The target is a DUF3168 domain-containing protein from an unclassified Symbiopectobacterium.

Target sequence: MTETDIHPLIAGIANGNVYPYIIPLNSEGEPAISPPWVVFSFVSQLSADVLCGPAETTSSVQFDIYAKTIAQARDIRSAVIAAVSPLAPAHQMLTQEFDTETALYRATAELQFID

Starting nanobody, numbered sequentially along the chain: QVQLQESGGGLVQAGGSLRLSCAASGNTSGILFMGWYRQAPGKERELVASIFHEFGTAYADSVKGRFTISRDNAKNTVYLQMNSLKPEDTAVYYCAAVKLEGNDPVILLKKKPLYWGQGTQVTVSS

The predicted pose of the binder on its target:
Amino acid sequence: MTETDIHPLIAGIANGNVYPYIIPLNSEGEPAISPPWVVFSFVSQLSADVLCGPAETTSSVQFDIYAKTIAQARDIRSAVIAAVSPLAPAHQMLTQEFDTETALYRATAELQFID
Amino acid sequence: QVQLQESGGGLVQAGGSLRLSCAASGNTSGILFMGWYRQAPGKERELVASIFHEFGTAYADSVKGRFTISRDNAKNTVYLQMNSLKPEDTAVYYCAAVKLEGNDPVILLKKKPLYWGQGTQVTVSS
């Protein structure tokens, strides 16, 4: 599984502000887009043998949603989780925090995908 | 370190085309995106186009439909195809890259330093 399996499912969320790993930056190295946005990253990939057929790969993908309010961040996270449901993710871990440097809320979902 | 070398700038008449190239060399592992920026006389440097790894392109509104960013991963080279050029496109064009090093956070919450090329002049005459 790669970024090309995830991005098309969520590309319309957050007004299209969905990027792998990092958002567009201005010349000062700061965000060139306005919140809300979604960043997703493959945080680990593990291959395991199976009894029959090719080895299975488990991918842990972290989705981070940045928004000006916690309610908006949570709503967008829910939309992301619904959008990736055709891939049958497992092991859902949800967290939220406030980033004082950007004055934005971050809602996070870490999901596991087996393929 | 990453070194970026631009080429392809020059003088062109309005309505014409140019293709800019940016070759990345040195320690290129960990580059997250590469982009083109431009700075017109008396103005701040602005993002023109960016490309994220295998996909994910972004363009400034002023160049949408006229400029196309592309990448040749085998050559570590990024291109900017500029069509239907206008006098207001006159600027120094800079290639830039963002690289994660070590255990830097993947998610950008603070200012990230960019690696810059030397710049290439594009002049569009009326």

All structures and binding effects here are computed, not measured.

The first variant makes the swap Ala58Tyr in the binder's CDR2, where alanine only grazes the target's Tyr19 and Pro24. Its predicted affinity is higher than that of the starting design. The tyrosine rests against both residues and reaches the target's Ile33 too, probably covering a nonpolar patch that a methyl group leaves open. This becomes the best design so far.

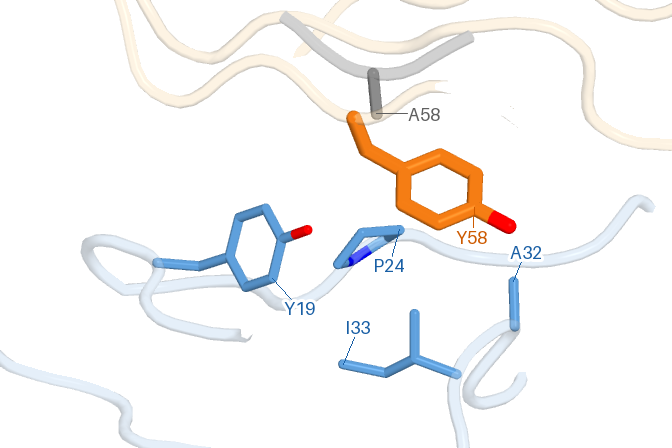
Ala58Tyr beside the target's Tyr19, Pro24, Ala32 and Ile33, with the old side chain in gray, the new one in orange and target residues in blue. Here and below, any dashes link polar atoms that lie close in one sampled model; only those that persist from model to model count as bonds in the text.

Next, Tyr58Phe removes that ring's hydroxyl, while Ile107Leu changes a CDR3 residue that brushes the target's Tyr21, Asp64 and Tyr66. Predicted binding after these swaps is about the same. Phenylalanine keeps the tyrosine's partners, and Leu107 finds no lasting contact. The ring seems to be the useful part of position 58. Neither swap is kept.

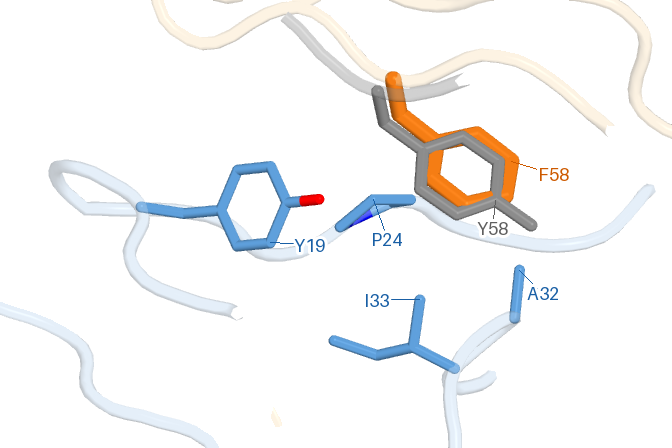
Tyr58Phe with the target's Tyr19, Pro24, Ala32 and Ile33.

Phe55Gly, Lys110Gly and Lys111Gly remove three side chains. In CDR2, Phe55 lies against the target's Glu3, Thr4 and Pro20. In CDR3, Lys110 skims the target's Glu101, and Lys111 forms a salt bridge with its Glu28. With these swaps in place, the binder is predicted to hold the target far more loosely. Position 55 loses its contacts and the salt bridge disappears, although Gly111 makes a backbone hydrogen bond with the target's Gly29. Lost packing, lost charge and floppier loops could all contribute, and the variant is dropped.

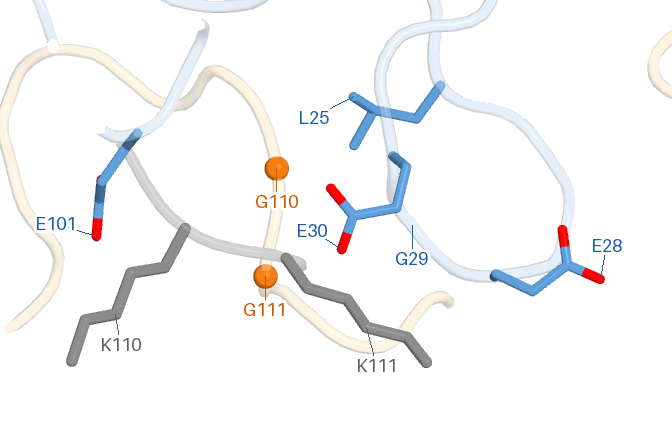
Lys111Gly and Lys110Gly near the target's Leu25, Glu28, Gly29, Glu30 and Glu101.

Leu108Val and Lys112Tyr both fall in CDR3. Leu108 touches the target's Ile23, while Lys112 leans on its Leu25 and shares a backbone hydrogen bond with its Gly29. Per the model, the pair probably leaves recognition of the target intact. The shorter valine falls out of contact, but Tyr112 keeps both of the lysine's interactions, which makes sense because neither needs a positive charge. The best design so far stays as it is.

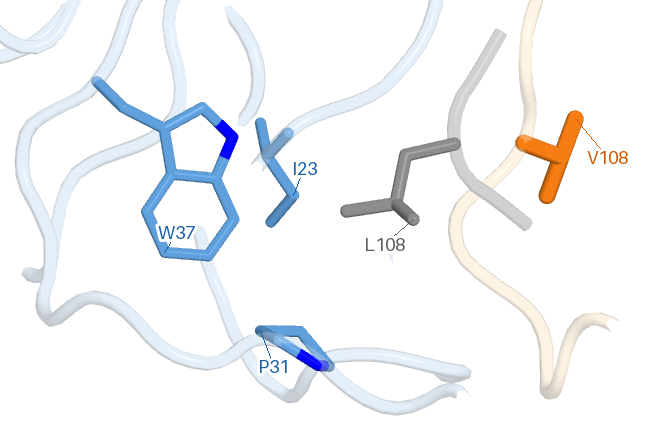
Leu108Val near the target's Ile23, Pro31 and Trp37.

Thr57Phe, Lys110Asn and Leu114Asn change residues on the fringe of the interface. Thr57 in CDR2 grazes the target's Tyr19, Lys110 its Glu101, and Leu114 in CDR3 its Asn26, Ser27 and Gly29. Placed in the best design so far, they shift predicted binding sharply for the worse. Phe57 and Asn110 remain marginal, Asn114 makes no stable contact, and the binder's Lys111 stops packing against the target's Glu28. These small changes hardly explain so large a loss, which may instead involve loop shape. The swaps are discarded.

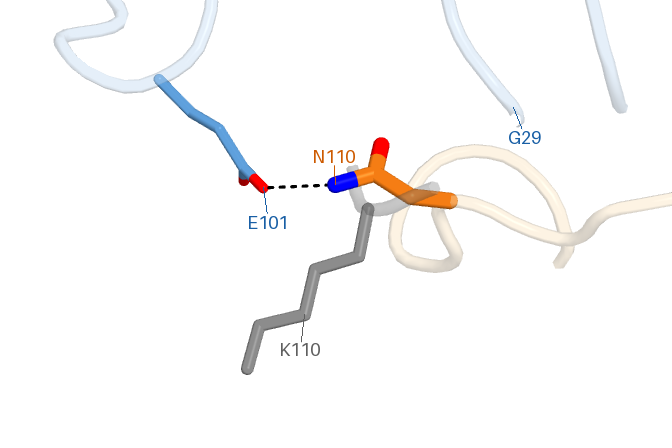
Lys110Asn with the target's Gly29 and Glu101.

Tyr58Arg replaces the ring that covers the target's Tyr19, Pro24 and Ile33, and Leu109Asp replaces a CDR3 leucine just within reach of its Glu101. The variant's predicted affinity is far lower than that of the best design so far. The model cannot settle on a reliable binding arrangement, so there are no new contacts to read. Arginine may suit the nonpolar patch poorly, and aspartate may be repelled by the target's glutamate, but their effects cannot be separated. Neither is carried forward.

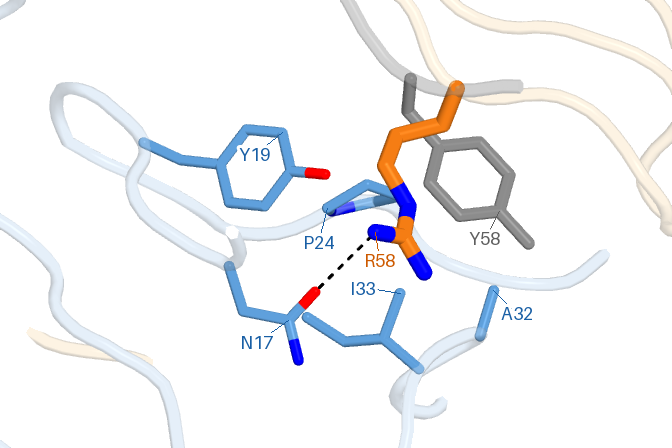
Tyr58Arg with the target's Asn17, Tyr19, Pro24, Ala32 and Ile33.

Phe55Arg puts a charge in place of the ring beside the target's Glu3, Thr4 and Pro20. It comes with Lys112Leu, at the residue that meets the target's Leu25 and Gly29. Computed binding after these swaps is reduced. Leu112 preserves the lysine's interactions, whereas Arg55 holds on to Thr4 alone and forms no salt bridge with Glu3. That makes position 55 the likelier cause, and a nearby acid evidently does not guarantee arginine a partner. The variant is set aside.

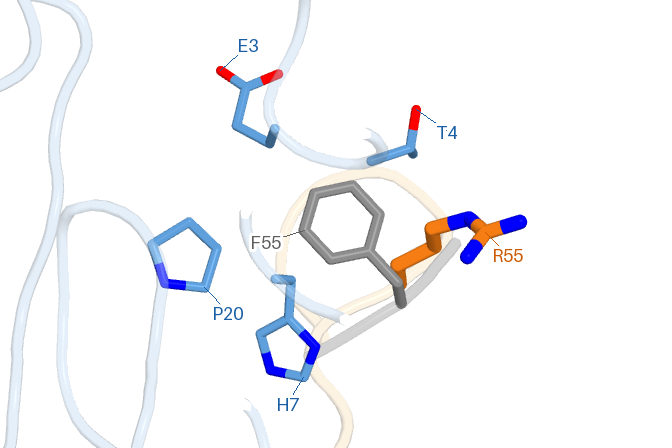
Phe55Arg with the target's Glu3, Thr4, His7 and Pro20.

Leu108Trp enlarges the residue touching the target's Ile23, and Leu114Ser shrinks the one skimming its Asn26, Ser27 and Gly29. Once both are introduced, the binder is expected to bind more loosely. Trp108 lies against the target's Ile22 and makes a backbone hydrogen bond with its Tyr21, while Ser114 loses touch. The binder's Lys111 also gives up its packing on the target's Glu28. CDR3 seems to rearrange at a cost that the new contacts do not repay, so both leucines stay.

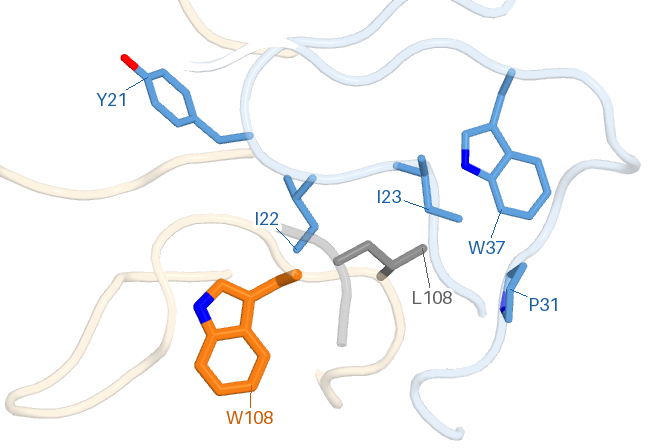
Leu108Trp among the target's Tyr21, Ile22, Ile23, Pro31 and Trp37.

Tyr58Phe now appears alone, at the position facing the target's Tyr19, Pro24 and Ile33. According to the model, it probably leaves recognition of the target unchanged. Phenylalanine meets the same residues, and with no second swap to mask an effect, the hydroxyl looks dispensable. Tyrosine remains in the best design so far.

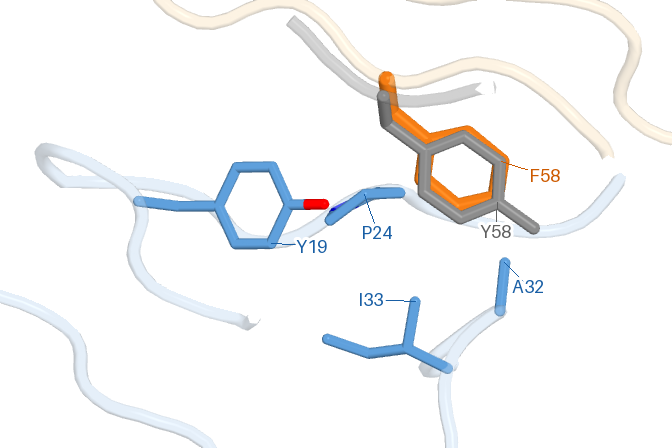
Tyr58Phe beside the target's Tyr19, Pro24, Ala32 and Ile33.

Gly56Val adds a side chain in CDR2 where glycine barely reaches the target's Tyr19 and Pro20. Its companion, Glu101Arg, reverses the charge of a binder CDR3 residue with no regular target contact. Together they shift predicted binding favorably. Val56 nestles against the target's His7, Tyr19 and Pro20, and the binder's Phe52 trades contact with Tyr21 for Tyr19, Ile23 and Pro24. Valine plausibly fills a gap. Arg101 still touches nothing consistently, though its charge could help against this acidic target. Both swaps join the best design so far.

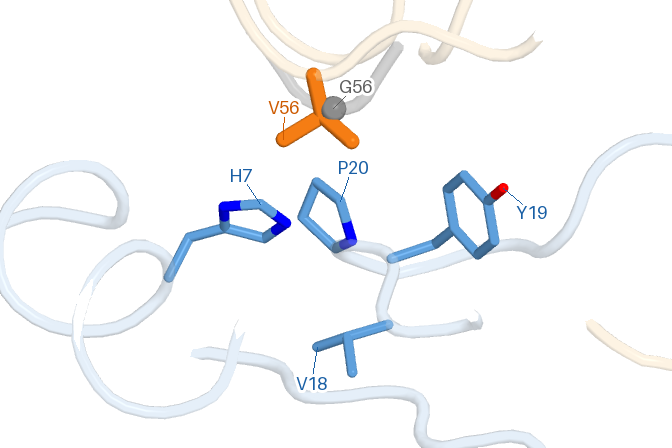
Gly56Val with the target's His7, Val18, Tyr19 and Pro20.

The next variant combines His53Lys, Pro105Arg and Lys111Ser. In CDR2, His53 hydrogen bonds to the target's Glu3 and touches its Tyr21. In CDR3, Pro105 brushes the target's Ser41, and Lys111 now lies along its Gly29 and Glu30. Predicted affinity is about the same as that of the best design so far. Lys53 scarcely reaches Glu3, and the other new residues make no lasting contact. The lost interactions may be worth little, perhaps because water competes for such polar partners. None of the swaps is kept.

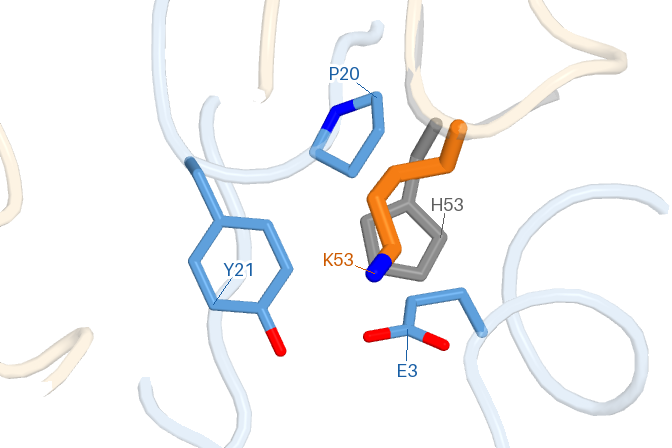
His53Lys with the target's Glu3, Pro20 and Tyr21.

Phe33Tyr, Phe52Trp and Leu109Phe change one residue in each CDR. Phe33 sits on the target's Ile22 and Leu25, Phe52 spans its Tyr19, Pro20, Ile22, Ile23 and Pro24, and Leu109 grazes its Tyr66 and Glu101. Predicted binding after these swaps is improved.

Tyr33 rests on the target's Ile22 and Pro24 and hydrogen bonds to the backbone of Leu25. Trp52 keeps the phenylalanine's partners and adds hydrogen bonding to the backbone at Pro20 and Ile22. Phe109 settles against the target's Trp37, Tyr66 and Thr102, while the binder's His53 lets go of Glu3 and Tyr21. Rings with polar groups probably suit a loop that offers both greasy side chains and exposed backbone, though no single swap can take the credit. All three enter the best design so far.

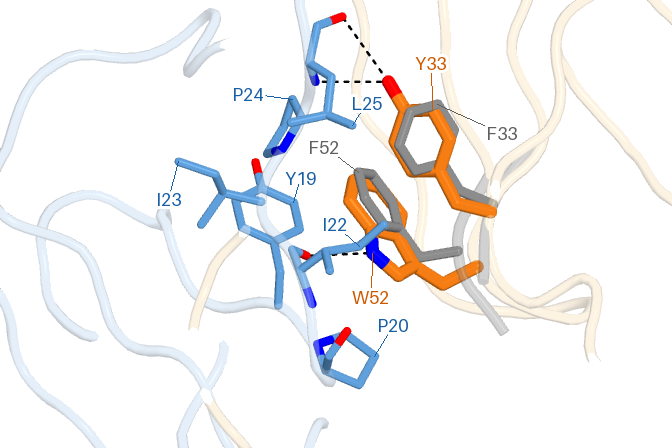
Phe52Trp and Phe33Tyr along the target's Tyr19, Pro20, Ile22, Ile23, Pro24 and Leu25.

Phe55Ile, Leu108Tyr and Phe109Tyr follow. At this point Phe55 contacts the target's Glu3, Thr4 and His7, Leu108 only brushes its Pro31, and Phe109 meets its Trp37, Tyr66 and Thr102. With these swaps, the binder is expected to bind about as before. Ile55 retains only Thr4 and Tyr109 loses Trp37, but Tyr108 picks up Ile23, Trp37 and Tyr66. Gains and losses may cancel. Arginine at 55 also kept only Thr4, so contacts alone do not explain why that variant fared worse. The best design so far is unchanged.

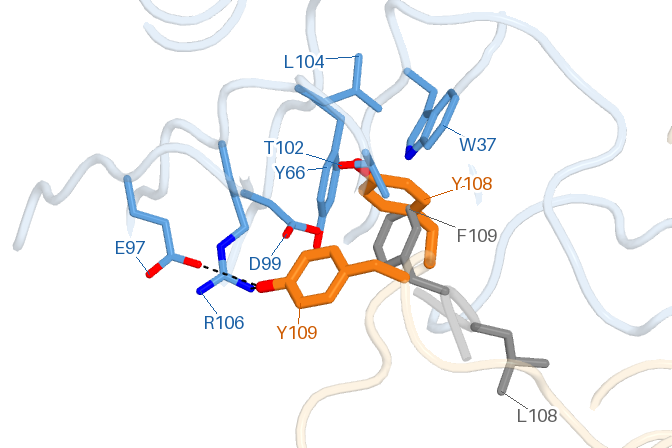
Phe109Tyr and Leu108Tyr near target residues including Trp37, Tyr66, Asp99 and Thr102.

Ile107Phe puts a ring where isoleucine just reaches the target's Tyr66. In the model, this probably leaves recognition of the target as it was. The phenylalanine merely grazes the target's Tyr21 instead. Like leucine earlier, it finds no snug fit, which suggests that this position contributes little directly. Isoleucine stays.

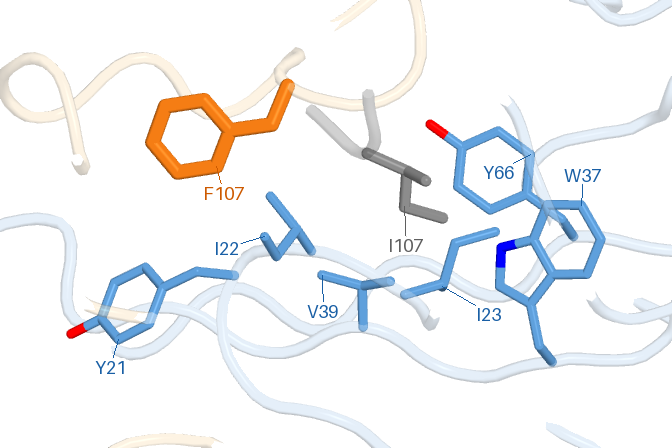
Ile107Phe near the target's Tyr21, Ile22, Ile23, Trp37, Val39 and Tyr66.

Tyr58Gly takes away the side chain lying across the target's Tyr19, Pro24 and Ile33. Placed in the best design so far, it shifts predicted binding unfavorably. Glycine makes no stable contact and presumably leaves the patch uncovered, in line with alanine doing worse here than tyrosine. The swap is rejected.

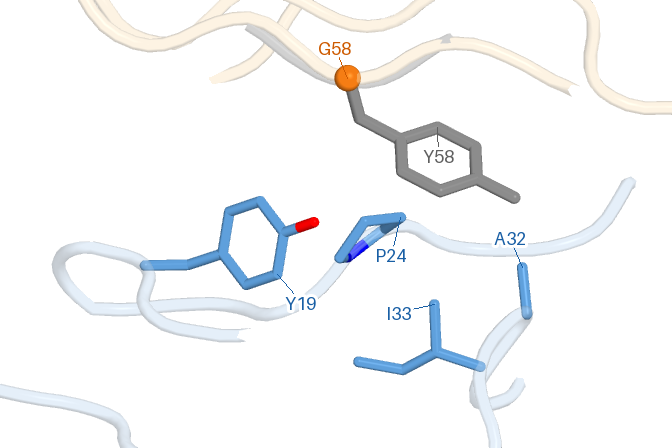
Tyr58Gly with the target's Tyr19, Pro24, Ala32 and Ile33.

Val56Asp comes with two CDR3 swaps, Asn103Gly and Lys112Ser. Val56 sits against the target's His7, Tyr19 and Pro20, Asn103 skims its Val43, and Lys112 makes the backbone hydrogen bond with its Gly29. The variant's predicted affinity is lower. Asp56 hydrogen bonds to His7 but loses Tyr19, Gly103 is out of contact, and Ser112 lacks the backbone bond. The binder's Phe55 also leaves the target's Thr4 and His7, its Lys111 loses the salt bridge to Glu28, and its Glu54 comes close to the like-charged Glu3. One new hydrogen bond seems too little to offset all this, and the variant is dropped.

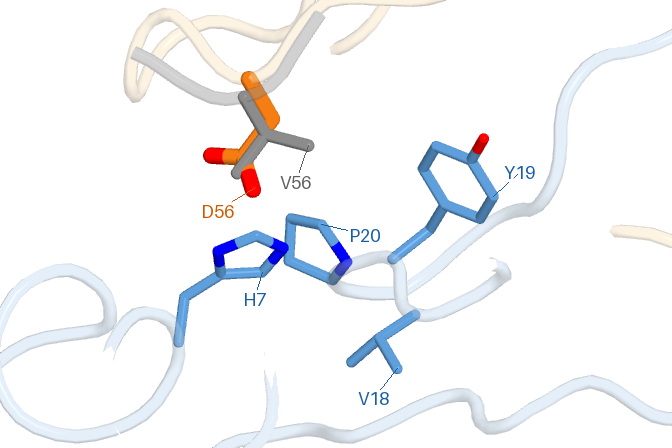
Val56Asp with the target's His7, Val18, Tyr19 and Pro20.

The best design overall carries Phe33Tyr, Phe52Trp, Gly56Val, Ala58Tyr, Glu101Arg and Leu109Phe. It is predicted to bind far better than the starting nanobody, with a confidently modelled interface.

Final sequence: QVQLQESGGGLVQAGGSLRLSCAASGNTSGILYMGWYRQAPGKERELVASIWHEFVTYYADSVKGRFTISRDNAKNTVYLQMNSLKPEDTAVYYCAAVKLRGNDPVILFKKKPLYWGQGTQVTVSS

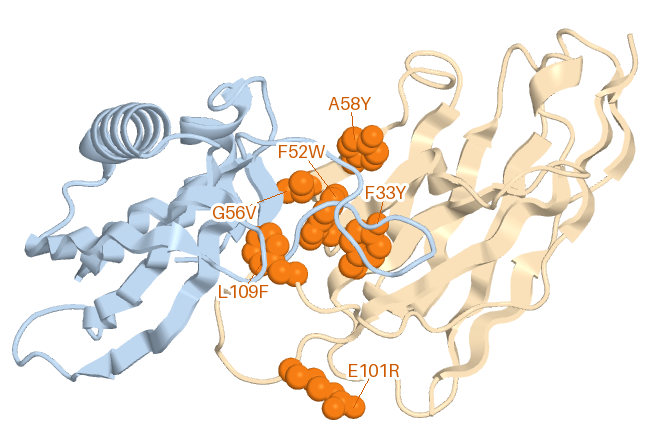
The final complex, with the target in pale blue, the binder in pale orange and the side chains that differ from the start as orange spheres.

The predictions favor a binder that covers the target's stretch from Tyr19 to Leu25 with aromatic and other nonpolar side chains. The clearest case is binder position 58, where tyrosine and phenylalanine serve equally well and alanine and glycine fall short. Tyrosine at 33 and tryptophan at 52 combine packing with hydrogen bonds to the target's backbone. Valine at 56 and phenylalanine at 55 extend the contact to the helix bearing the target's His7, and phenylalanine at 109 reaches its Trp37 and Tyr66. Support for these choices comes from combined swaps.

The binder's framework residues Tyr37, Arg45 and Trp116, never varied here, hold the target's loop around Ser27. Beside them, Lys111 pairs with the target's Glu28, though serine there appears tolerated, and position 112 keeps its backbone bond to Gly29 with lysine, tyrosine or leucine.

The predictions argue against glycine at binder position 58 and, less directly, against glycine or arginine at 55 and charges at 56, 58 or 109. Lys110 and Leu114 also look best left alone despite their light contacts, since every variant that changes either is predicted to bind more weakly.